Designing a Small Binder for Malonic Semialdehyde Reductase

A valine sits in a short helix on the surface of malonic semialdehyde reductase from Acetobacteraceae, a greasy side chain with acidic neighbours close by. This enzyme is our target, and a 64-residue minibinder is our starting design. Every structure and outcome here is computed rather than measured, so each change in binding reflects a prediction of how well the two chains meet.

The target sequence: MTYEQTPVSQHDNEHSSTLALPGEAEKGNLSAIPGLAHLASPPQSGAGGGGAAGQRERQNAADLTSLFTAHRTASGFSSKPVEAGTIRRLYDLARLGPTSGNCAPARFAFITSASARQRMLEALSPGNRDKVAQAPLMVVVGQDPLFFDHLPKLNPQQPLRDWFASDVGLSEETAFRNSTLQGAYMLMAARALGLATLPLSGFDAPLVEDMFLREQGWQANFLIAMGWPSEDTSSGPGPRLPRLLFEEACLCL

The starting binder: MKLELEYVLLKSGRTLKARHYEKIVYDVDTNEIMVYFKGYPPRPVKPKRVLSYKYKGEWYLLPQ

Backbone model:
């Protein structure tokens, strides 16, 4: 009996709802998002809705569109490579996301060379191979089972290292939860940079670990296929799969 | 008596897998589970977190 695999993450890339943000006028608070404050335009002094407030509202709506609403076409990935500078930027953005106790257990392997990508395809379930064969980048979202060794540096005010070192059940659960969060930060960073993404969990984790993570001692959590969006629009975007209503998934207490 | 375990199922639903470590050892006499990782002292798994363990192909409940 195992609970470490989740085969369902790929279908989350489509919505049955096509609701746009209300009139592009709906506001977000990008200045509160760590690492994105420099992208928020400060309000300029002036009157009128067409001034700084109107520009900020339009910028906030465009940012929400890039991250959530206008996402993924069925057309797949361009063959254009994802350059090393972009990969560094992905990590530099993703590492800014919060983790419990600043534990930061995620470890990333960026699979870029043709030979490494071919080896990765062998570890994918057959259904996933066709979807990602054209992706120029595969990201292994991994976790370090000894993540707590970095905590004296990452969180010097709290003695968390020994707390995790003395409790493997706690440290493994913490690594899984927070590396999943950091994987989601990586996914959203890619969207913000204009990359198409496809997260997936249908892969042979022991094989991926042996191929790419063995020397580091890291465990594989999930994968993200990434690349610039394809310009081929022959099939067009399909509708998203249904999502639960607020009343079905949420409580206000 | 010490048993080398294949898996440890935690009450949270997470599973510790021997392949991720050097070994997982259950001492039946002390009811202690210790995880061995290369270059590290053995690390305990608190019994209160454990539901069951797999040894030589069979699952057993951990005594509380």
């Amino acid at each position: 009996m195992t609970y470490e695999q989740t085969p369902v993450s790929q279908h989350d890339n489509e919505h049955s709802s096509t609701l746009a943000l209300p009139g592009e006028a709906e506001k977000g608070n990008l200045s509160a998002i760590p690492g994105l404050a420099h992208l928020a335009s400060p309000p300029q002094s002036g009157a009128g809705g067409g001034g700084a407030a109107g520009q900020r509202e339009r910028q906030n709506a465009a940012d929400l569109t890039s991250l959530f609403t206008a996402h993924r076409t069925a057309s797949g990935f361009s063959s254009k490579p994802v350059e090393a500078g972009t990969i560094r930027r992905l990590y530099d953005l993703a590492r800014l996301g919060p983790t419990s106790g600043n534990c930061a257990p995620a470890r990333f392997a960026f699979i870029t060379s043709a030979s490494a990508r071919q080896r990765m395809l062998e570890a994918l379930s057959p259904g996933n191979r066709d979807k990602v064969a054209q992706a120029p980048l595969m990201v292994v979202v991994g976790q370090d089972p000894l993540f707590f060794d970095h905590l004296p540096k990452l969180n010097p005010q709290q003695p968390l290292r020994d707390w995790f070192a003395s409790d493997v059940g706690l440290s493994e659960e913490t690594a899984f939860r927070n590396s999943t969060l950091q994987g989601a930060y990586m996914l959203m960073a890619a969207r913000a940079l204009g990359l198409a993404t496809l997260p997936l969990s249908g892969f042979d984790a022991p094989l991926v670990e042996d191929m790419f993570l063995r020397e580091q001692g890291w465990q594989a959590n999930f994968l993200i296929a990434m690349g610039w969006p394809s310009e081929d629009t022959s099939s067009g975007p399909g509708p998203r799969l249904p999502r639960l209503l607020f009343e079905e998934a949420c409580l206000c207490l | 008596m010490k048993l080398e375990l294949e898996y440890v199922l935690l009450k949270s639903g997470r599973t510790l897998k021997a392949r991720h470590y050097e070994k997982i050892v259950y001492d039946v006499d002390t009811n202690e589970i210790m995880v061995y990782f290369k270059g590290y002292p053995p690390r305990p798994v608190k019994p209160k977190r454990v539901l069951s363990y797999k040894y030589k192909g069979e699952w057993y409940l951990l005594p509380q």

That valine is V168. All mutations are in the binder, and residues numbered above 64 always belong to the target. Each trial mutates the best design so far, the incumbent, and is compared with it.

1. Is T15M+K17Q bad news for predicted binding? No, it is neutral news, and the incumbent stays. Neither binder strand position holds the target to begin with, and afterwards M15 only grazes target E172. Elsewhere, binder R14 gains a salt bridge to E172 while binder Y21 loses its hydrogen bond to it, changes that may offset each other.

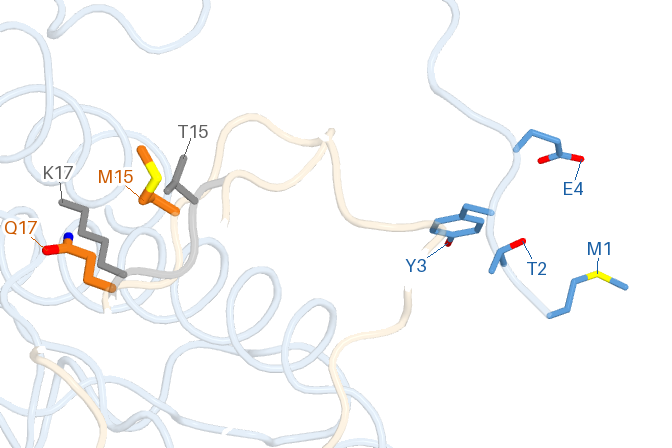
T15M+K17Q is shown with target M1, T2, Y3 and E4, with old side chains in gray, new ones in orange and target residues in blue. Only one of the repeated predictions is pictured each time, with dashes for its possible hydrogen bonds; the description keeps to bonds found in a majority of the models.

2. Is the R14Y+R43K+R49Q variant predicted to bind less or more avidly than the incumbent? Less avidly. In a binder loop, R43 lies against F148, A165 and V168 and hydrogen-bonds to S171 and the backbone of F164 and A165. Lysine, lacking arginine's broad array of donors, keeps only the packing with A165 and V168. Q49 gives up the D167 salt bridge, Y14 spreads from F176 onto E172 and E173, and the binder shifts. The lost polar bonds are plausible culprits, but the mutations cannot be separated.

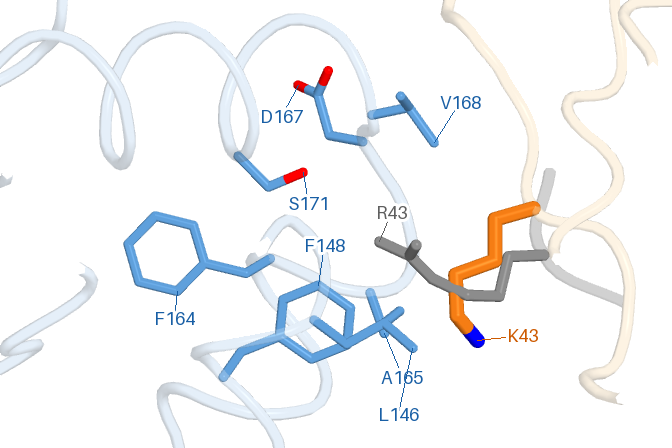
R43K is shown with target F148, F164, A165, V168 and S171.

3. Does L10K+R43E bind more tightly in the model? No, far less tightly, and the binder can no longer be placed reliably. Strand residue L10, which rests on target G169, becomes charged. Glutamate at 43 cannot donate hydrogen bonds to backbone carbonyls and brings negative charge to an acidic surface. Either could be responsible.

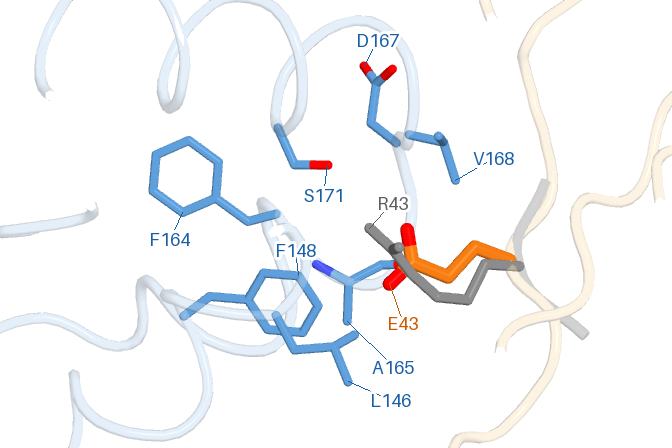
R43E, with the variant laid onto the earlier design's pose, is shown near target F148, F164, A165 and S171.

4. Can F37W+P44K+R49L be expected to out-bind the incumbent? No, it falls far short, with no trustworthy docking. In the incumbent's loops, F37 covers P145 and L146, R49 pairs with D167, and P44 touches S166 while making a backbone hydrogen bond with V168. Losing proline's stiffness may loosen that loop, though the bulkier ring and missing charge could also matter.

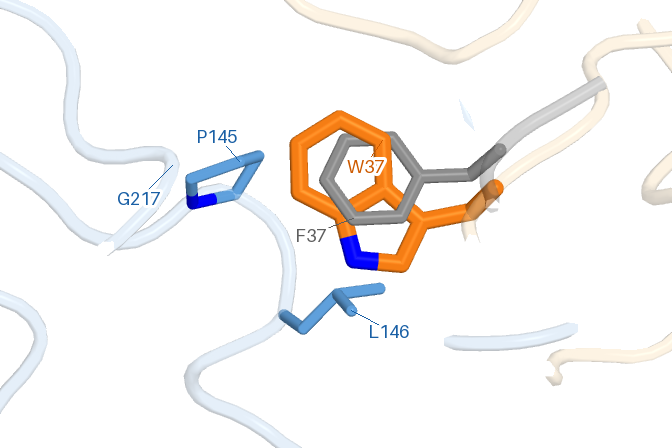
F37W is shown with target P145, L146 and G217.

5. Is H20N+F37I a predicted gain, a loss or neutral? A loss. In its binder loop, N20 touches target Q219 just as histidine does. I37 keeps L146 but lets go of P145, and the binder moves. A branched side chain may cover this hydrophobic loop less well than a flat ring, although H20N could contribute.

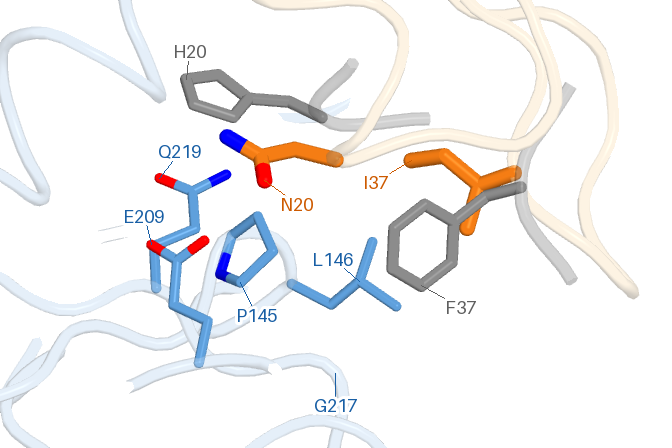
F37I+H20N is shown with target P145, L146, E209 and Q219.

6. Does L10T+Y21S reduce predicted binding? Yes, sharply, leaving no dependable arrangement of the chains. Threonine offers less nonpolar surface to target G169, and serine is probably too short to make the hydrogen bond from binder loop residue Y21 to E172. That bond disappears harmlessly in trial 1, so lost bulk at either position may be the greater problem.

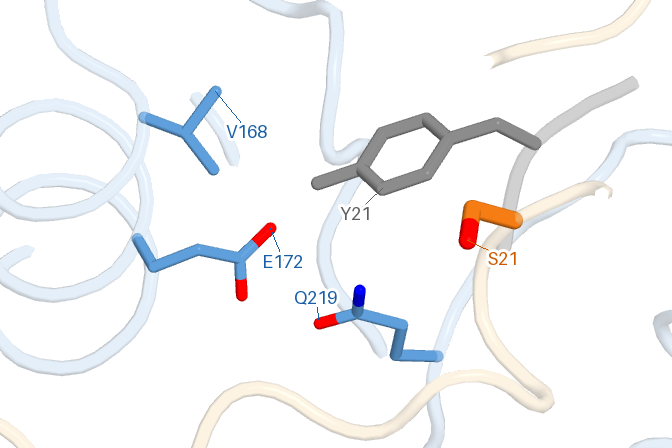
Y21S is shown with target V168, E172 and Q219.

7. Does T15Q+V45M spell bad news for modelled binding? No, it makes little difference, and the incumbent stays. Q15 remains clear of the target. Binder loop residue V45 only brushes V168, whereas the longer methionine settles against it. But the binder shifts and its L16 loses V168, so one hydrophobic contact seems simply to replace another.

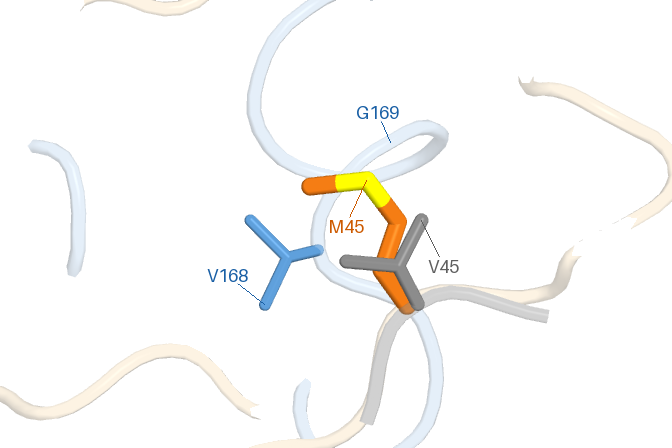
V45M is shown with target V168 and G169.

8. Would the model have F37I+R43K binding less or more avidly? Less avidly. I37 again keeps only L146, and K43 touches only F148, with arginine's hydrogen bonds gone. The binder repositions, bringing its S12 against E173 and its R14 into a salt bridge with E172, which binder Y21 releases. Keeping a positive charge at 43 does not preserve arginine's contacts, though I37 may share the cost.

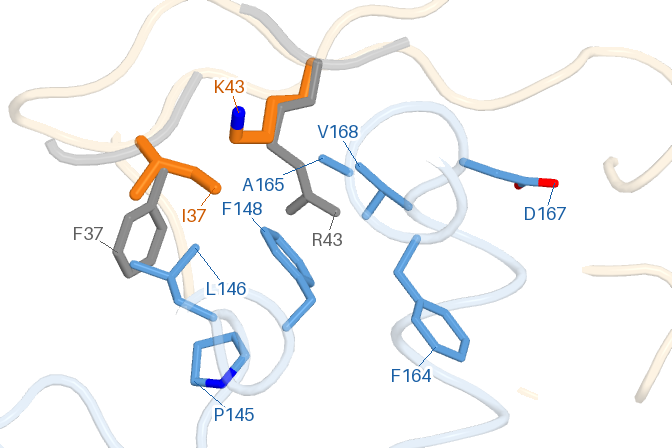
R43K+F37I is shown with target P145, L146, F148, A165 and V168.

9. Is L16Q+P44K+K46Q predicted to hold the target more tightly? No, much less tightly, and its placement is uncertain. Binder strand residue L16, which lies against V168 and E172, turns polar. The binder loop loses both its proline and the positive K46 beside D167. P44K has now appeared in two large losses, but never alone.

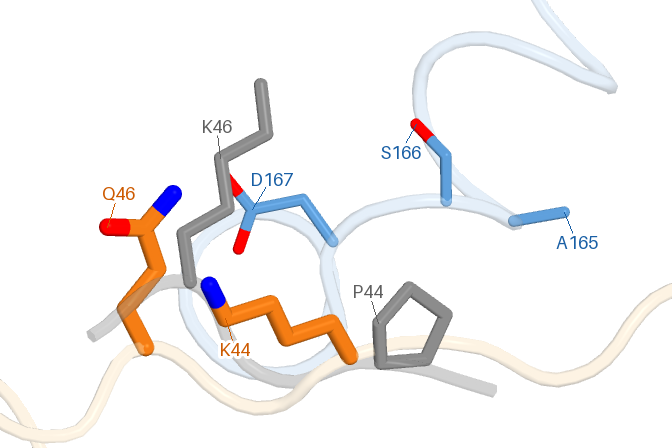
P44K+K46Q is shown with target A165, S166 and D167.

10. Can Y7R+Y40R out-bind the incumbent in the prediction? Yes, it can, and it becomes the incumbent. Binder strand position 7 stays off the target with either residue. Loop residue 40 still rests on L146, but its hydrogen bond to D149 becomes a salt bridge. That pairing plausibly outweighs the nearby positive charge of target R161 and binder F37's loss of P145 as the binder resettles. An indirect contribution from R7 remains possible.

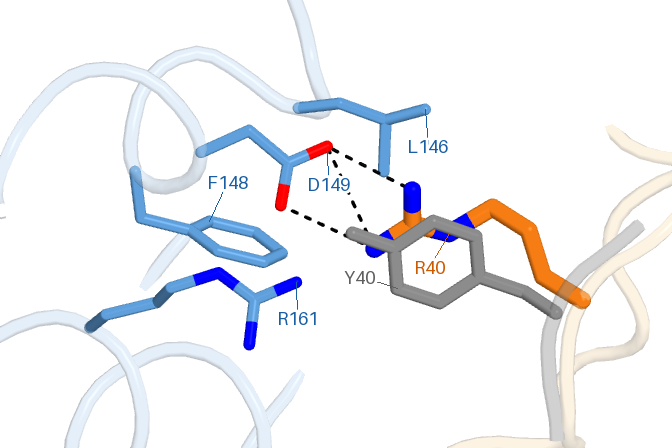
Y40R, with the earlier binder laid onto the variant's pose, is shown with target L146, F148, D149 and R161.

11. Does R19V+E58K count as a gain, a loss or neutral for computed binding? A large loss. Binder loop residue R19 lies on P206, hydrogen-bonds to its backbone and forms salt bridges with E209 and D210. The short valine loses touch with this patch altogether. That is the likelier cause, since strand position 58 meets the target neither before nor after.

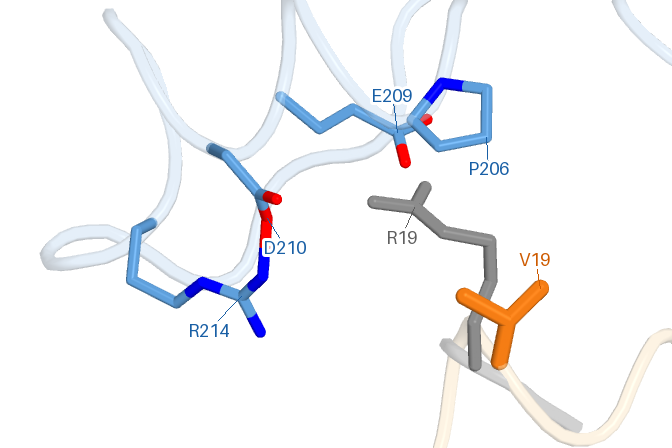
R19V is shown with target P206, E209, D210 and R214.

12. Does F37Y+R49S lower the expected binding? No, it raises it, and both mutations are carried forward. Y37 keeps an aromatic ring against L146, while S49 abandons D167, G169 and L170, salt bridge included. The contacts do not explain the gain, but they show that this design can do without arginine at 49.

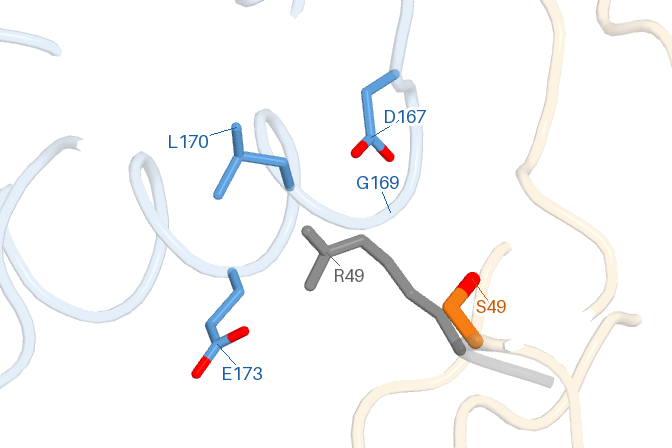
R49S is shown with target D167, G169, L170 and E173.

13. Is L16A+V35A bad news for binding in the model? Yes, binding suffers badly. From separate binder strands, L16 and V35 both press on target V168. The alanines hardly reach it, and position 16 also loses E172. Binder R14 picks up E173, but uncovering the valine probably costs far more, and the smaller side chains may weaken the binder's own packing.

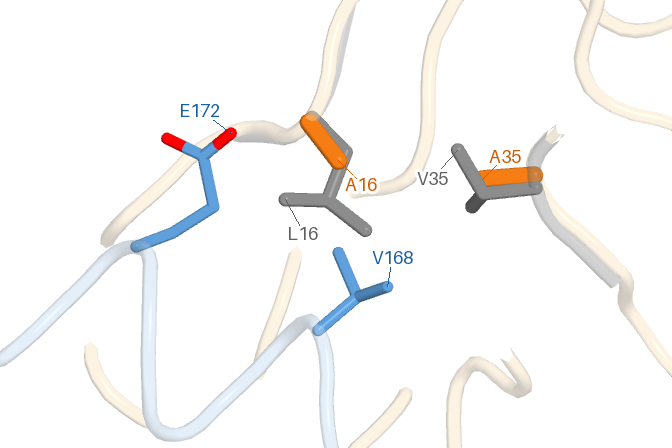
L16A+V35A is shown with target V168 and E172.

14. Should we expect R19K+R43W to bind less or more avidly? Far less avidly. K19 still touches P206 but loses the backbone hydrogen bond and the pairing with E209 and D210. W43 keeps arginine's packing and its bonds to the F164 and A165 backbone, and adds L146, but gives up S171 and the positive charge. Much of the contact survives, yet the result is poor, and neither mutation can be singled out.

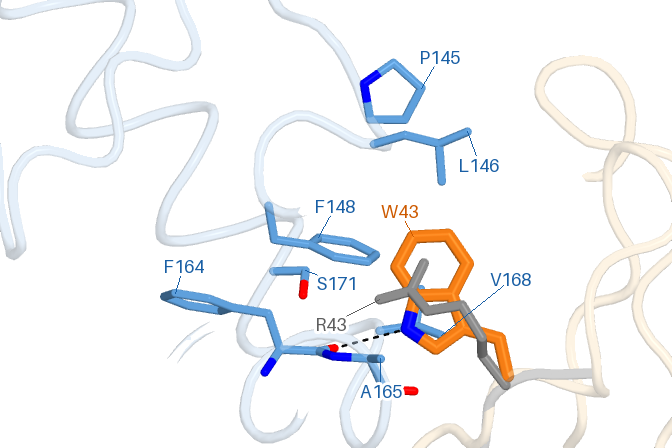
R43W is shown with target L146, F148, F164, A165, V168 and S171.

15. Does R14E+R19V grip more tightly in the prediction? No, far less tightly, and the model finds no convincing fit. Binder strand residue R14 lies against F176, near E172 and E173, where a glutamate would probably be repelled. R19V is already suspect from trial 11, so the share owed to R14E is unclear.

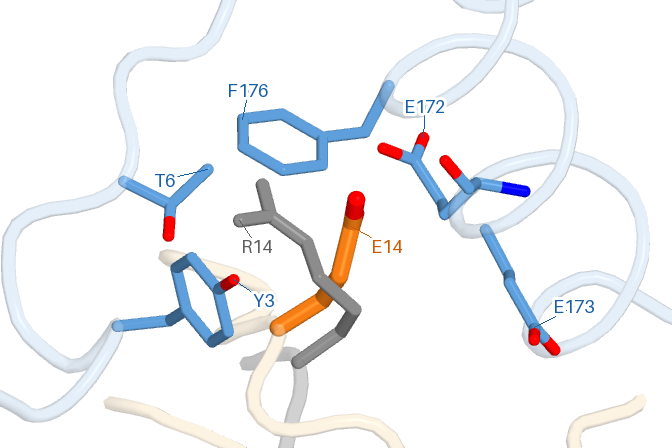
R14E is shown with target E172, E173 and F176.

16. Can R19E+K46H beat the incumbent's predicted binding? No, it falls far short. E19 makes no lasting contact, as one might expect of an acid facing E209 and D210. H46 stays against D167 but, being mostly uncharged, lacks the salt bridge that K46 makes in the incumbent. The binder shifts, and both mutations plausibly hurt.

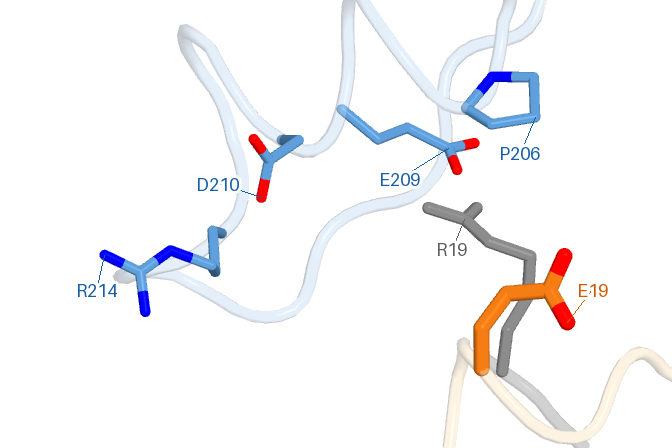
R19E is shown with target P206, E209, D210 and R214.

17. Is S12N+H20R+S49R a modelled gain, a loss or neutral? A large loss. Binder loop residue 12 goes from grazing E173 to hydrogen-bonding with it. R20 keeps Q219 and turns histidine's hydrogen bond to E209 into a salt bridge, and R49 regains D167 and G169. Only binder L10's contact with G169 disappears. These contacts leave so large a drop unexplained, a reminder that added polar bonds guarantee nothing.

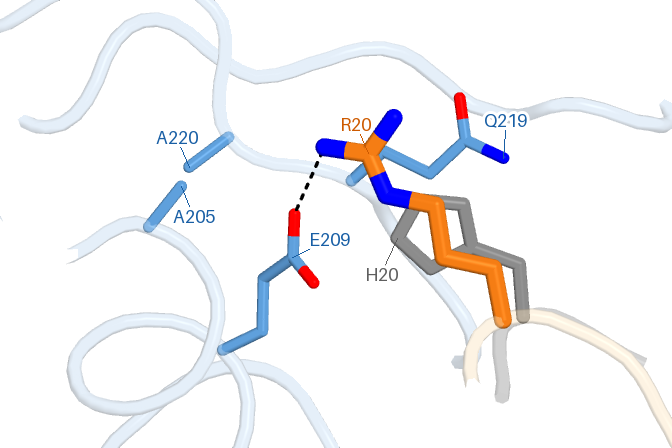
H20R is shown with target A205, E209, Q219 and A220.

18. Does R19Y+S49R+E58V reduce predicted binding? No, it increases it, and this variant becomes the incumbent. Y19 gives up the salt bridges and backbone hydrogen bond but stays against P206, where an aromatic ring is a natural partner for proline. R49 recovers G169, L170 and the D167 salt bridge, while V58 remains off the target. Ring packing and the restored arginine may together repay what is lost, but no variant isolates either.

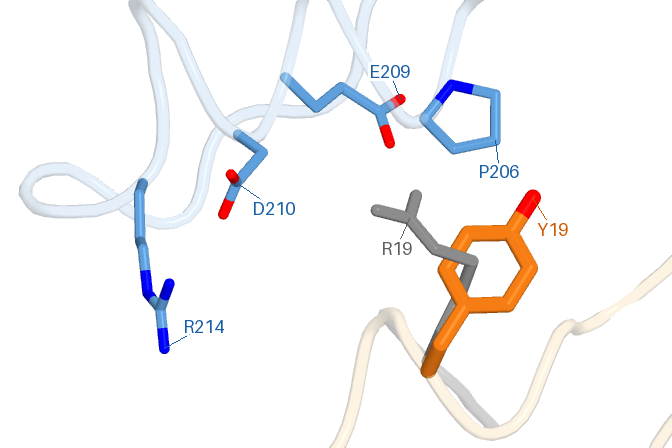
R19Y is shown with target P206, E209, D210 and R214.

The design from trial 18 is the best overall, predicted to bind far better than the start and with a confidently modelled interface. It carries Y7R+R19Y+F37Y+Y40R+E58V, with position 49 back at its original arginine.

The final binder: MKLELERVLLKSGRTLKAYHYEKIVYDVDTNEIMVYYKGRPPRPVKPKRVLSYKYKGVWYLLPQ

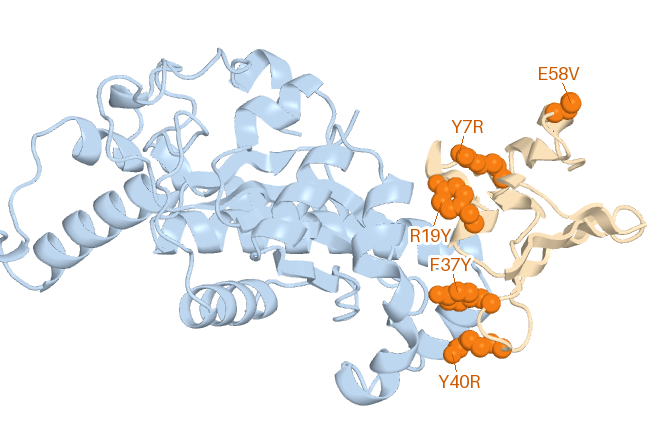
The whole final complex is shown with the target in pale blue, the binder in pale orange and side chains that differ from the start as orange spheres.

What, then, does this target want? Since mutations always arrive in groups, the lessons are inferences. The predictions favor hydrophobic cover for target V168 from binder L16, V35 and V45, with L10 against G169. They favor P44, whose backbone bonds to V168, and arginine at 43, which combines packing with hydrogen bonds to F164, A165 and S171. Every variant replacing L10, L16, R43 or P44 fares worse.

Around this centre, the predictions favor positive side chains facing the target's acids: R40 at D149, K46 at D167 and R14 at E172. R49 also pairs with D167, though serine is tolerated there. Position 37 suits phenylalanine or tyrosine against L146, and histidine is the best residue tried at 20, beside E209 and Q219. Position 19 appears to need a large side chain with a flat end against P206, either arginine or tyrosine.

The predictions argue against shrinking the hydrophobic centre, placing glutamate at binder positions 14, 19 or 43, and assuming that lysine can stand in for arginine.